The target, an Hpt domain-containing protein from an unclassified Flavobacterium, has the sequence: MEQPNLTYIDQICGDDSECKQKMITIIKKELPLEILAYNKSMEAHNYKNAAEHVHKLKHKIIIFGLEKEYHITHEYENELLNGIIKSANEFENILQLIQHFVKGL

The starting binder, a nanobody of 117 residues, has the sequence: QVQLVESGGGLVQSGDSLRLSCTASGRTLRGFFVGWYRQAPGKRRELVADITTGDLTNYADSVKGRFTISRDNTKDTVYLQMNSLKPEDTAVYYCNAFDLRRMSDYWGKGTQVTVSS

Folding the sequences together gives this model.
């Protein structure tokens, strides 16, 4: 798996440190809530709802520069919309990676 | 205050091409990740293609090689070029835009694409 980084955030914000801090603050607040909602949807076998949460989570994955993992997540969103969970374990490993990275920010 | 407007839908024959456009009123799409979804009657919504602010693209397997998503920042427009259309491509096509700075999501109202055999 690729290593998470802040290159995308730096490109978006440039030298604006308030922009960077605001984006990180939003992500720190939203990420654990969205992961919890994803897990609850999966526990309930509600794959349509899980796909909605994966849709939001994929943006947190790409914003940390994980382009290959974004492709995996794109395919997983479509799997869930079709009731398929083949990529679930791979996706959940990506979530652990970004959770760990965000903790260190 | 972002309203997404899709255009370019219509009725075509199998094998034809169409180009869909997505624009945002009141704002540029430069800072947005943009995706095209579709939903046929009685079917689940499908993610067709998306494009990042850095022009990284992804496609559903069902459309790879036939559809192309692109961004024209001079016109603030995201396109979906649909070639070799098939009756199974018949659906309402929706533009979705995600604002990276606000971490917020917007949806258009959709444009109908109908492909007759």
């Amino acid at each position: 798996m690729e290593q998470p980084n802040l290159t995308y955030i730096d490109q978006i914000c440039g030298d604006d440190s308030e922009c960077k801090q605001k984006m990180i603050t939003i992500i720190k607040k939203e990420l654990p809530l969205e992961i919890l909602a994803y897990n609850k949807s999966m526990e309930a076998h509600n794959y349509k709802n899980a796909a909605e949460h994966v849709h939001k989570l994929k943006h947190k994955i790409i914003i940390f520069g994980l382009e290959k993992e974004y492709h995996i997540t794109h395919e997983y969103e479509n799997e869930l919309l079709n009731g398929i969970i083949k990529s679930a374990n791979e996706f959940e490993n990506i979530l652990q990676l970004i959770q760990h990275f965000v903790k260190g920010l | 205050q972002v309203q997404l407007v899709e255009s370019g839908g219509g009725l075509v024959q199998s094998g034809d091409s169409l180009r869909l456009s997505c624009t945002a009123s009141g704002r540029t799409l430069r800072g947005f990740f943009v995706g095209w979804y579709r939903q046929a009657p009685g079917k689940r919504r499908e993610l067709v293609a998306d494009i990042t602010t850095g022009d990284l693209t992804n496609y559903a397997d069902s459309v790879k090689g036939r559809f192309t998503i692109s961004r024209d920042n001079t016109k603030d427009t995201v396109y979906l070029q649909m070639n070799s259309l098939k009756p199974e491509d018949t659906a309402v096509y929706y533009c979705n835009a995600f604002d990276l700075r606000r971490m917020s999501d917007y949806w258009g109202k959709g444009t109908q694409v109908t492909v007759s055999s």

The site is largely helical. The target's Ile12, Ile26, Ile27, Ile62 and Ile63 offer nonpolar surface to CDR1 and CDR3, beside the more polar His55, Lys58 and His59. CDR2 and the framework face its Glu67, Tyr70, His71 and His74. Numbering is sequential along each chain and follows no antibody scheme. All structures and binding outcomes here come from computer prediction, not measurement. Each variant is built on, and compared with, the best design so far, called the working design.

The first variant has serine in place of the binder's Thr52, a CDR2 residue that rests against the target's Tyr70. It ranks worse than the starting design and is dropped. Serine only grazes the target's Tyr8, so in this pose the threonine's methyl group probably supplies useful packing.

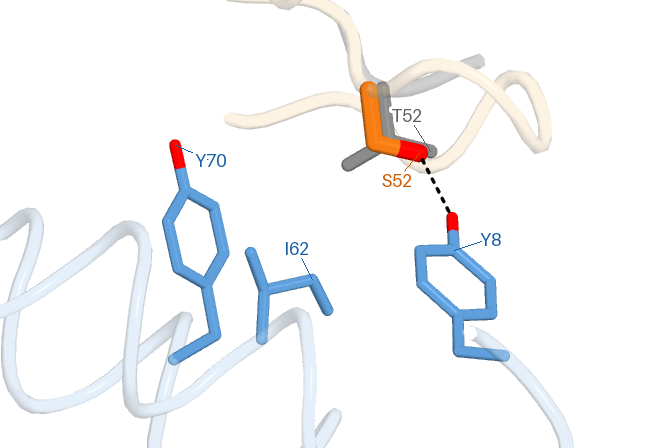
Serine in place of Thr52 near the target's Tyr8, Ile62 and Tyr70, with the old side chain gray, the new one orange and target residues blue. In every panel, a dashed line is a polar contact in that particular model; a bond that most other predictions lack is treated as absent in the text.

Next come phenylalanine in place of Gly31 in CDR1 and isoleucine in place of Thr53 in CDR2. The glycine has no lasting contact, and the threonine just brushes the target's Tyr8. This variant scores above the start and becomes the working design. Both new side chains lie against the target's Ile12, and Ile53 also meets its Tyr8. Covering this nonpolar patch is the likely benefit, though the two swaps cannot be credited separately.

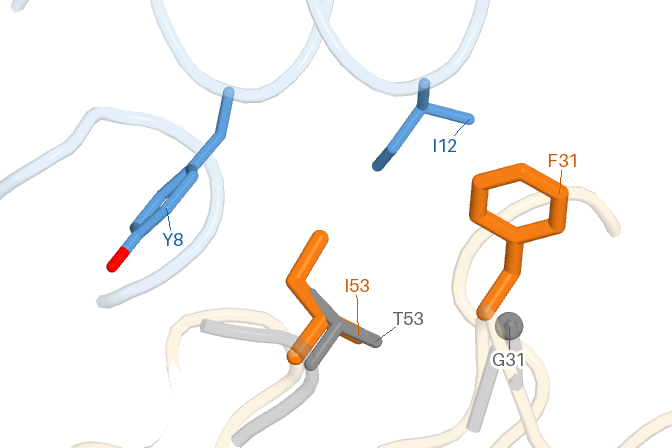
Phenylalanine at 31 and isoleucine at 53, with the target's Tyr8 and Ile12.

In CDR3, isoleucine is tried in place of Arg101, which leans on the target's Ile12. The result ranks far worse, and arginine stays. The shorter, branched side chain scarcely reaches Ile12. Arginine's long, flexible stem may cover that residue while leaving its charged tip in water.

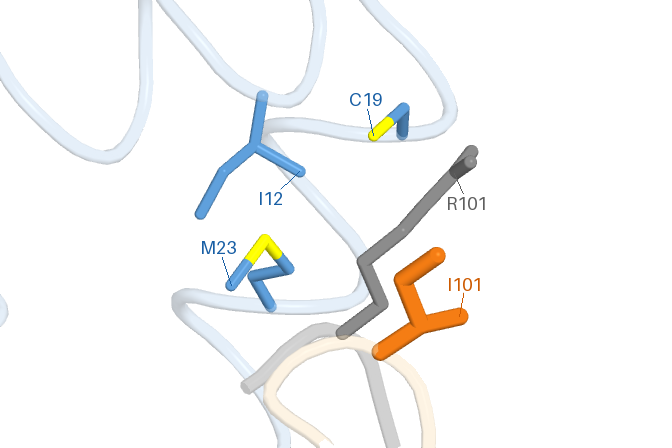
Isoleucine in place of Arg101, with the target's Ile12, Cys19 and Met23.

Three CDR2 swaps follow: tyrosine in place of Asp50, tyrosine in place of Leu56 and leucine in place of Tyr59. Asp50 forms a salt bridge with the target's Lys58 and hydrogen bonds with its Tyr70 and His74. Leu56 lies against the target's Glu67, and Tyr59 hardly touches its His74. The variant scores far below the working design and is discarded. No reliable pose is predicted, so there are no new contacts to read. Putting a bulky ring into the polar network around Asp50 is one plausible cause.

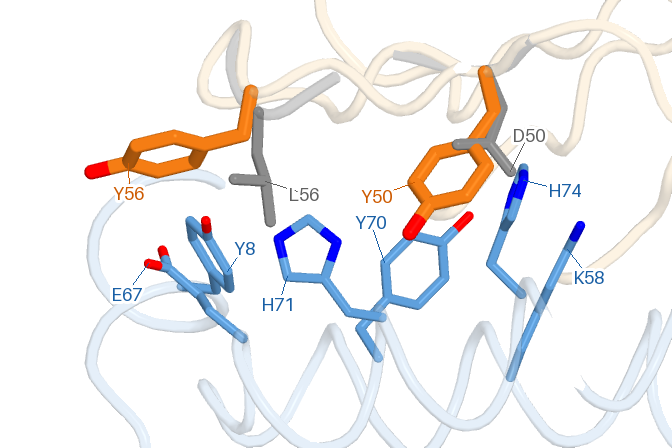
Tyrosines at 50 and 56, laid onto the earlier pose, with the target's Tyr8, Lys58, Glu67, Tyr70, His71 and His74.

Histidine is then put in place of Phe33, a CDR1 residue in contact with the target's His59, Ile62 and Tyr70. This ranks better and is carried forward. His33 still lies against the target's His59 and now hydrogen bonds to it. A smaller ring with polar nitrogens seems to suit this partly polar spot.

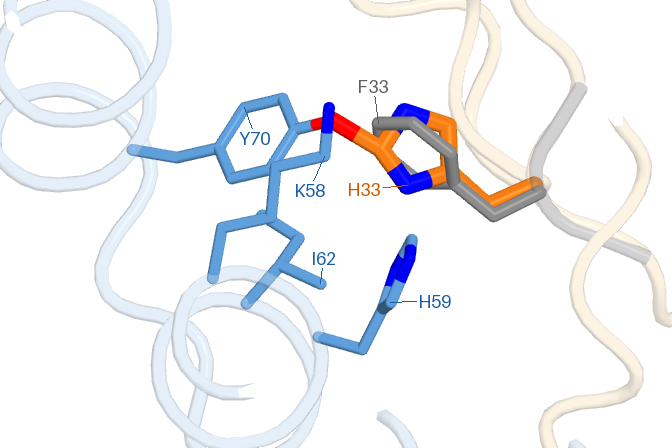
Histidine in place of Phe33, with the target's Lys58, His59, Ile62 and Tyr70.

Another variant has glutamate in place of Asp105, the CDR3 residue that hydrogen bonds to the target's His55. It scores far below the working design and is not kept. The bond to His55 survives, but the binder's His33 loses its bond to the target's His59, and framework Tyr37 loses its contact with Lys58 and its packing on Glu77. With the rest of the binder unchanged, the extra length apparently unsettles neighboring contacts.

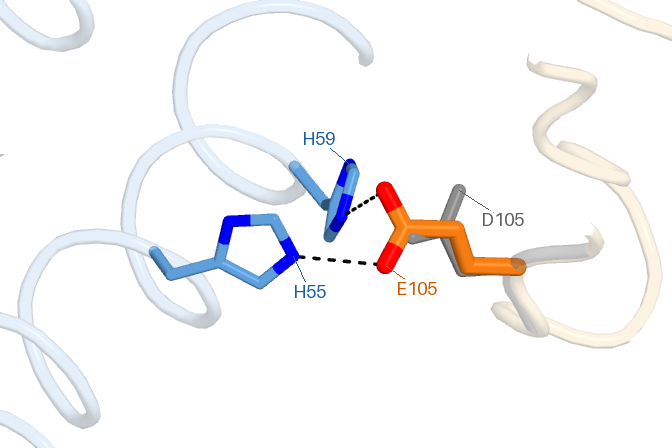
Glutamate in place of Asp105, with the old binder laid onto the new pose and the target's His55 and His59.

Glutamate in place of Asp105 is next combined with two CDR2 swaps, arginine in place of Leu56 and tyrosine in place of Asn58. Leu56 touches the target's Glu67, while Asn58 hydrogen bonds to its His71 and touches its His74. The combination ranks worse and is set aside. Arg56 forms a salt bridge with Glu67, Tyr58 lies on His71 and bonds to the target's Glu75, and Glu105 adds contact with its His59. However, the binder's His33 leaves His59 and its Tyr37 no longer bonds to the target's His55, losses that may outweigh the gains.

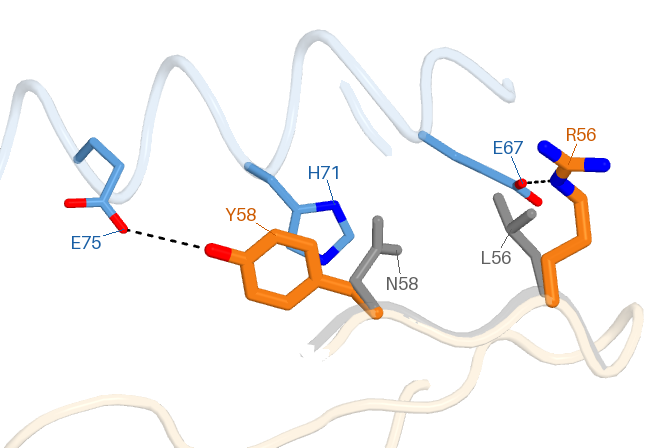
Arginine at 56 and tyrosine at 58, with the old binder laid onto the new pose and the target's Glu67, His71 and Glu75.

A further pairing has serine in place of Thr52 and glutamate in place of Asp105, which contact the target's Tyr70 and His55 respectively. It scores below the working design, which stands. The binder shifts, letting Ser52 hydrogen bond to the target's Tyr8 and Glu67 while Glu105 contacts both His55 and His59. His33 again parts from the target's His59, and the new bonds do not appear to compensate.

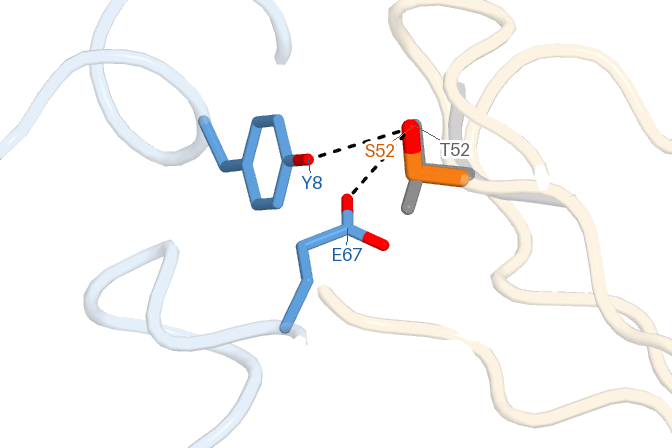
Serine in place of Thr52, with the old binder laid onto the new pose and the target's Tyr8 and Glu67.

Serine in place of Thr52 and glutamate in place of Asp105 are then joined by tyrosine in place of Asn58, the residue beside the target's His71 and His74. This trio ranks better, and all three swaps enter the working design. The pose shifts, with Ser52 bonded to the target's Tyr8 and Glu67, and Glu105 against its His55 and His59. Tyr58 and Asp50 both engage the target's His71, and Phe98 gains its Ile62, although His33 gives up His59.

Only Tyr58 distinguishes this variant from the preceding one, so it makes the difference in this setting, perhaps by steadying the shifted pose. Serine and glutamate each rank worse alone, which shows how much a swap can depend on its companions.

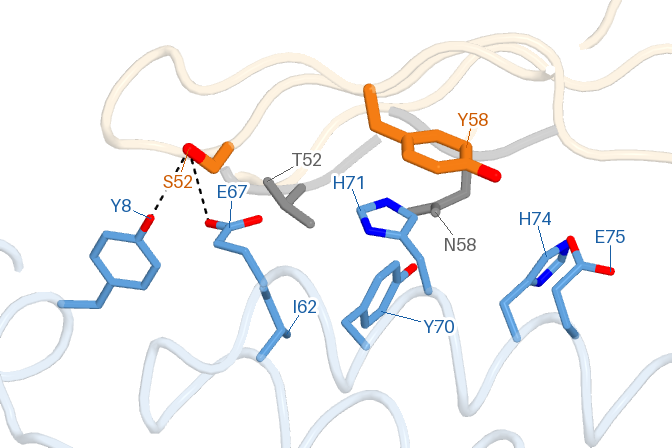
Serine at 52 and tyrosine at 58, with the target's Tyr8, Ile62, Glu67, Tyr70, His71, His74 and Glu75.

With arginine in place of Tyr58, the ring lying on the target's His71 is removed. The variant scores far below the working design and goes no further. Arginine also reaches His71, but across the interface the binder's Phe98, Leu100 and Met103 each lose some packing. A flexible, charged chain may hold the pose less well than a rigid ring.

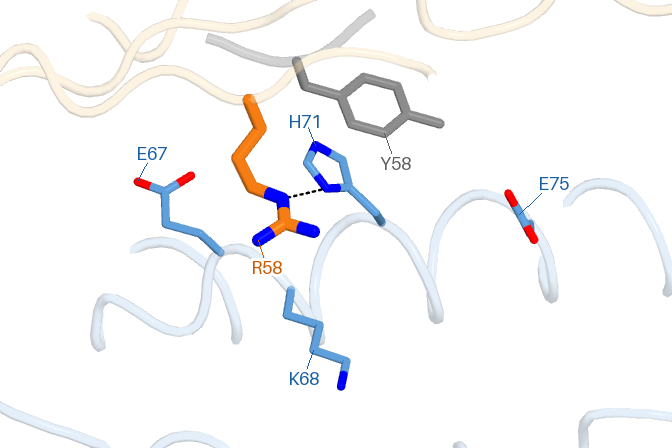
Arginine in place of Tyr58, with the target's Glu67, Lys68, His71 and Glu75.

Isoleucine is tested in place of Phe98, which spans the target's His59, Ile62 and Ile63 from CDR3. It ranks about level, and phenylalanine is retained. Ile98 keeps only His59, and the binder's Leu100 loses packing as well. The contacts do not explain why this costs so little.

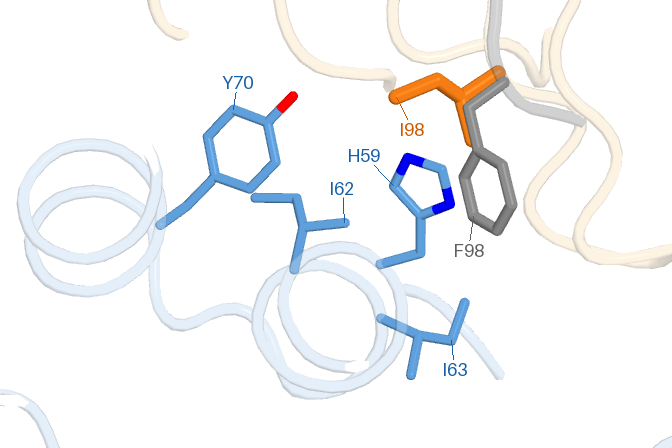
Isoleucine in place of Phe98, with the target's His59, Ile62, Ile63 and Tyr70.

Phenylalanine in place of Tyr58 removes the hydroxyl from the ring that meets the target's His71. The two designs score about the same, so tyrosine remains. Phe58 sits on His71 too, suggesting that the ring matters and the hydroxyl adds little.

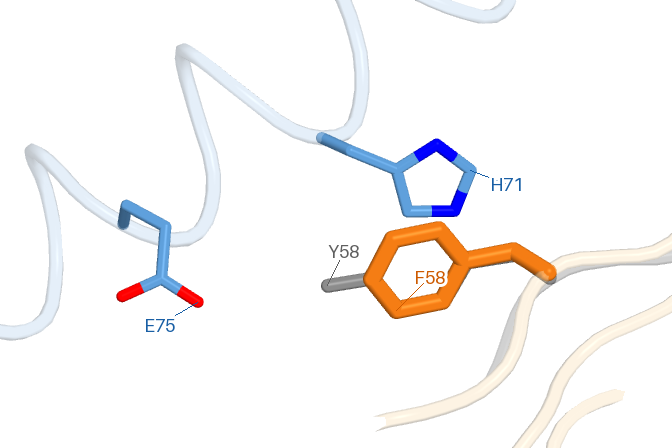
Phenylalanine in place of Tyr58, with the target's His71 and Glu75.

The next swap puts phenylalanine in place of Ile53, which covers the target's Tyr8 and Ile12. It ranks far worse and is rejected. The ring keeps Tyr8 but trades Ile12 for the target's Gln11, and the binder's Ser52 loses its bond to Tyr8. The position probably needs a compact shape as well as nonpolar character.

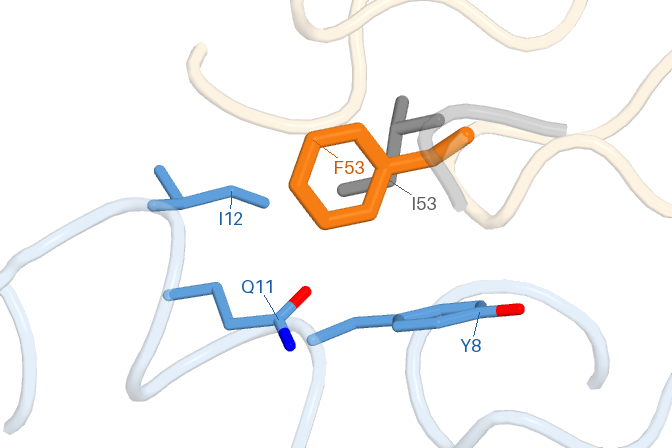
Phenylalanine in place of Ile53, with the target's Tyr8, Gln11 and Ile12.

One variant combines valine in place of His33, tyrosine in place of Phe98 and alanine in place of Leu100. On the target, His33 now touches Ile62 and Tyr70, Phe98 touches His59, Ile62 and Ile63, and Leu100 touches Tyr8, Ile12 and Ile63. It scores below the working design, and none of the swaps is adopted. Val33 keeps both contacts and Tyr98 loses only Ile62, but Ala100 makes just glancing contact. The missing leucine is the likeliest cost, one that a new salt bridge from Arg101 to the target's Asp16 does not seem to offset.

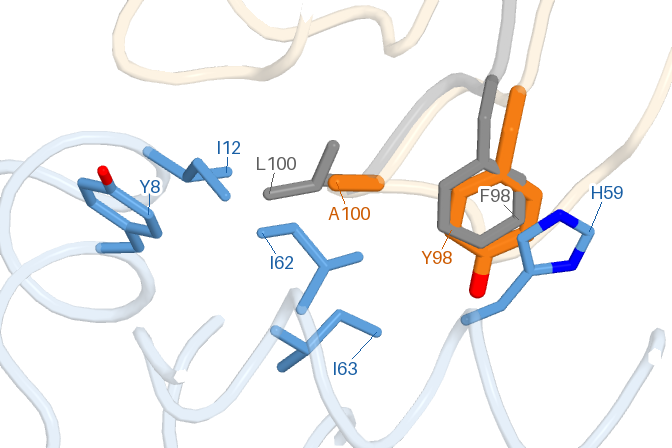
Tyrosine at 98 and alanine at 100, with the target's Tyr8, Ile12, His59, Ile62 and Ile63.

Asparagine in place of Leu56, histidine in place of Phe98 and threonine in place of Glu105 are tried together. The old residues contact, in turn, the target's Glu67, its His59, Ile62 and Ile63, and its His55 and His59. This set ranks far worse and is left behind. His98 bonds to His59 but leaves both isoleucines, while Asn56 and Thr105 fall almost out of reach. The interface thins in three places, any of which could be responsible.

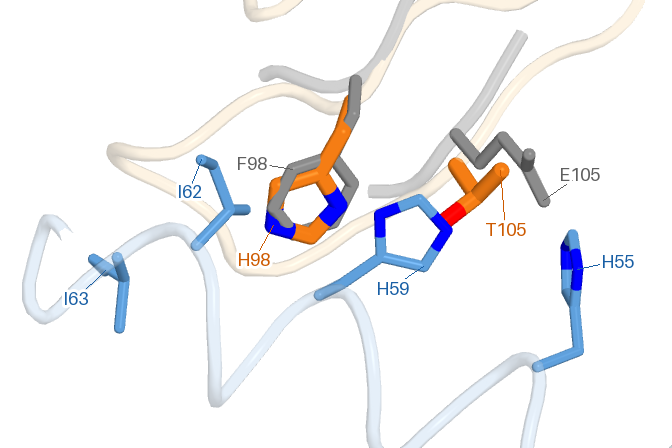
Histidine at 98 and threonine at 105, with the target's His55, His59, Ile62 and Ile63.

Tyrosine in place of Phe98 is now tested alone, at the position over the target's His59, Ile62 and Ile63. It scores roughly even with the working design, which keeps phenylalanine. Tyr98 holds on to His59 and Ile63. This tolerance suggests that the earlier variant containing it suffered mainly from its swaps at 33 or 100.

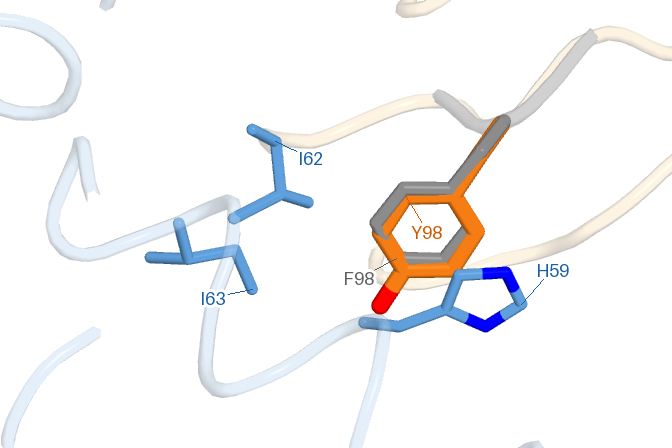
Tyrosine in place of Phe98, with the target's His59, Ile62 and Ile63.

Arginine in place of Leu56, which rests on the target's Glu67, is also tried singly. The variant ranks better and becomes the working design. Arg56 preserves the packing and adds salt bridges to the target's Glu2 and Glu67. A positive charge plausibly suits this acidic edge, a benefit that companion swaps or the earlier pose may have masked before.

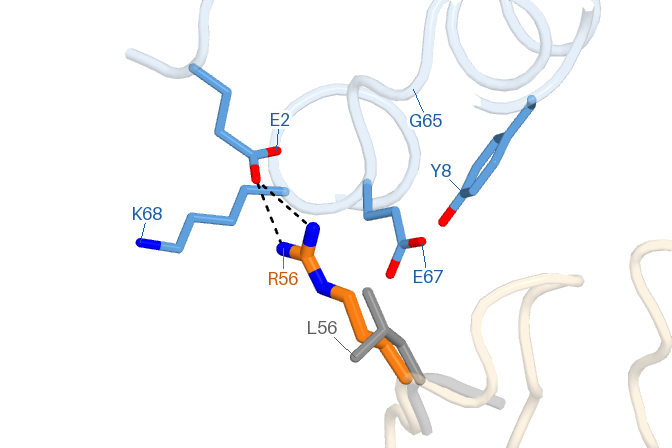
Arginine in place of Leu56, with the target's Glu2, Tyr8, Gly65, Glu67 and Lys68.

Another variant has leucine in place of His33, histidine in place of Asp50 and phenylalanine in place of Arg101. On the target, His33 touches Ile62 and Tyr70, Asp50 bonds to His71, and Arg101 lies on Ile12. It scores far below the working design and is dropped. Leu33 keeps both contacts, but His50 moves to Tyr70 without the bond to His71. Phe101 spreads over the target's Ile12, Cys19 and Met23, while the binder's Met103 loses Met23. The lost bond, the lost charges or crowding could each contribute.

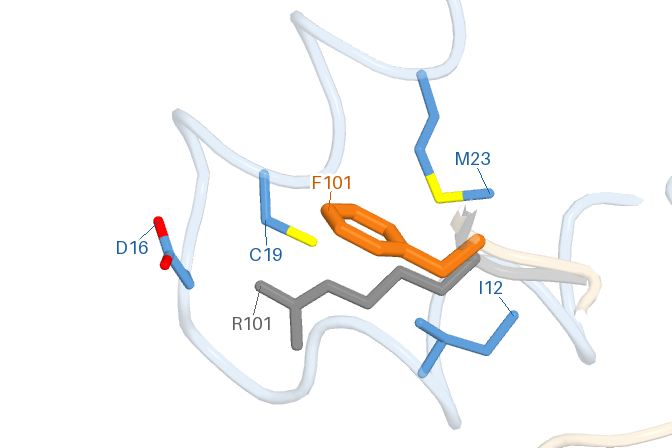
Phenylalanine in place of Arg101, with the target's Ile12, Asp16, Cys19 and Met23.

The best design overall carries Phe31, His33, Ser52, Ile53, Arg56, Tyr58 and Glu105. It ranks far better than the start, and its interface is predicted with confidence.

Its sequence is: QVQLVESGGGLVQSGDSLRLSCTASGRTLRFFHVGWYRQAPGKRRELVADISIGDRTYYADSVKGRFTISRDNTKDTVYLQMNSLKPEDTAVYYCNAFDLRRMSEYWGKGTQVTVSS

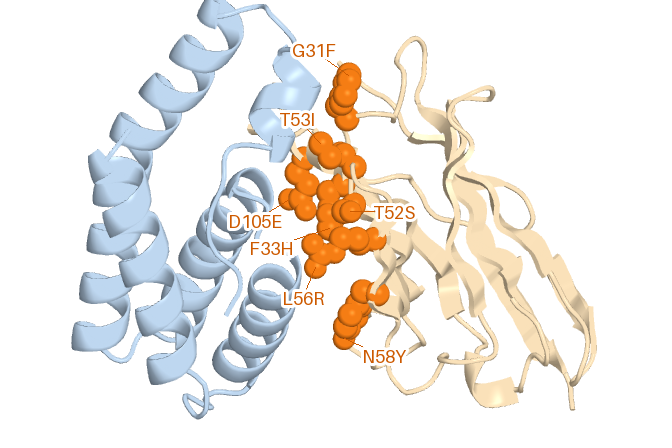
The whole final complex, with the target pale blue, the binder pale orange and side chains that differ from the start as orange spheres.

The predictions favor a binder that covers the target's nonpolar surface with well-fitted side chains. Phe31, a compact Ile53, Leu100 and the stem of Arg101 gather around the target's Tyr8 and Ile12, while Met103 covers its Met23, Ile26, Ile27 and Ile63. Binder position 98 is more forgiving, accepting phenylalanine, tyrosine or isoleucine, and histidine is preferred to phenylalanine at 33.

Toward the target's polar residues, they favor arginine at 56 for Glu2 and Glu67, and an aromatic ring at 58 alongside Asp50 for His71. Ser52, bonded to the target's Tyr8 and Glu67, and Glu105, bonded to its His55, are favored only in combination with that ring.

The predictions disfavor phenylalanine at binder position 53, arginine at 58 and isoleucine at 101. Bulky rings at 50, phenylalanine at 101 and short side chains at 100 or 105 also merit caution, although alanine at 100, threonine at 105 and these rings appear only alongside other swaps.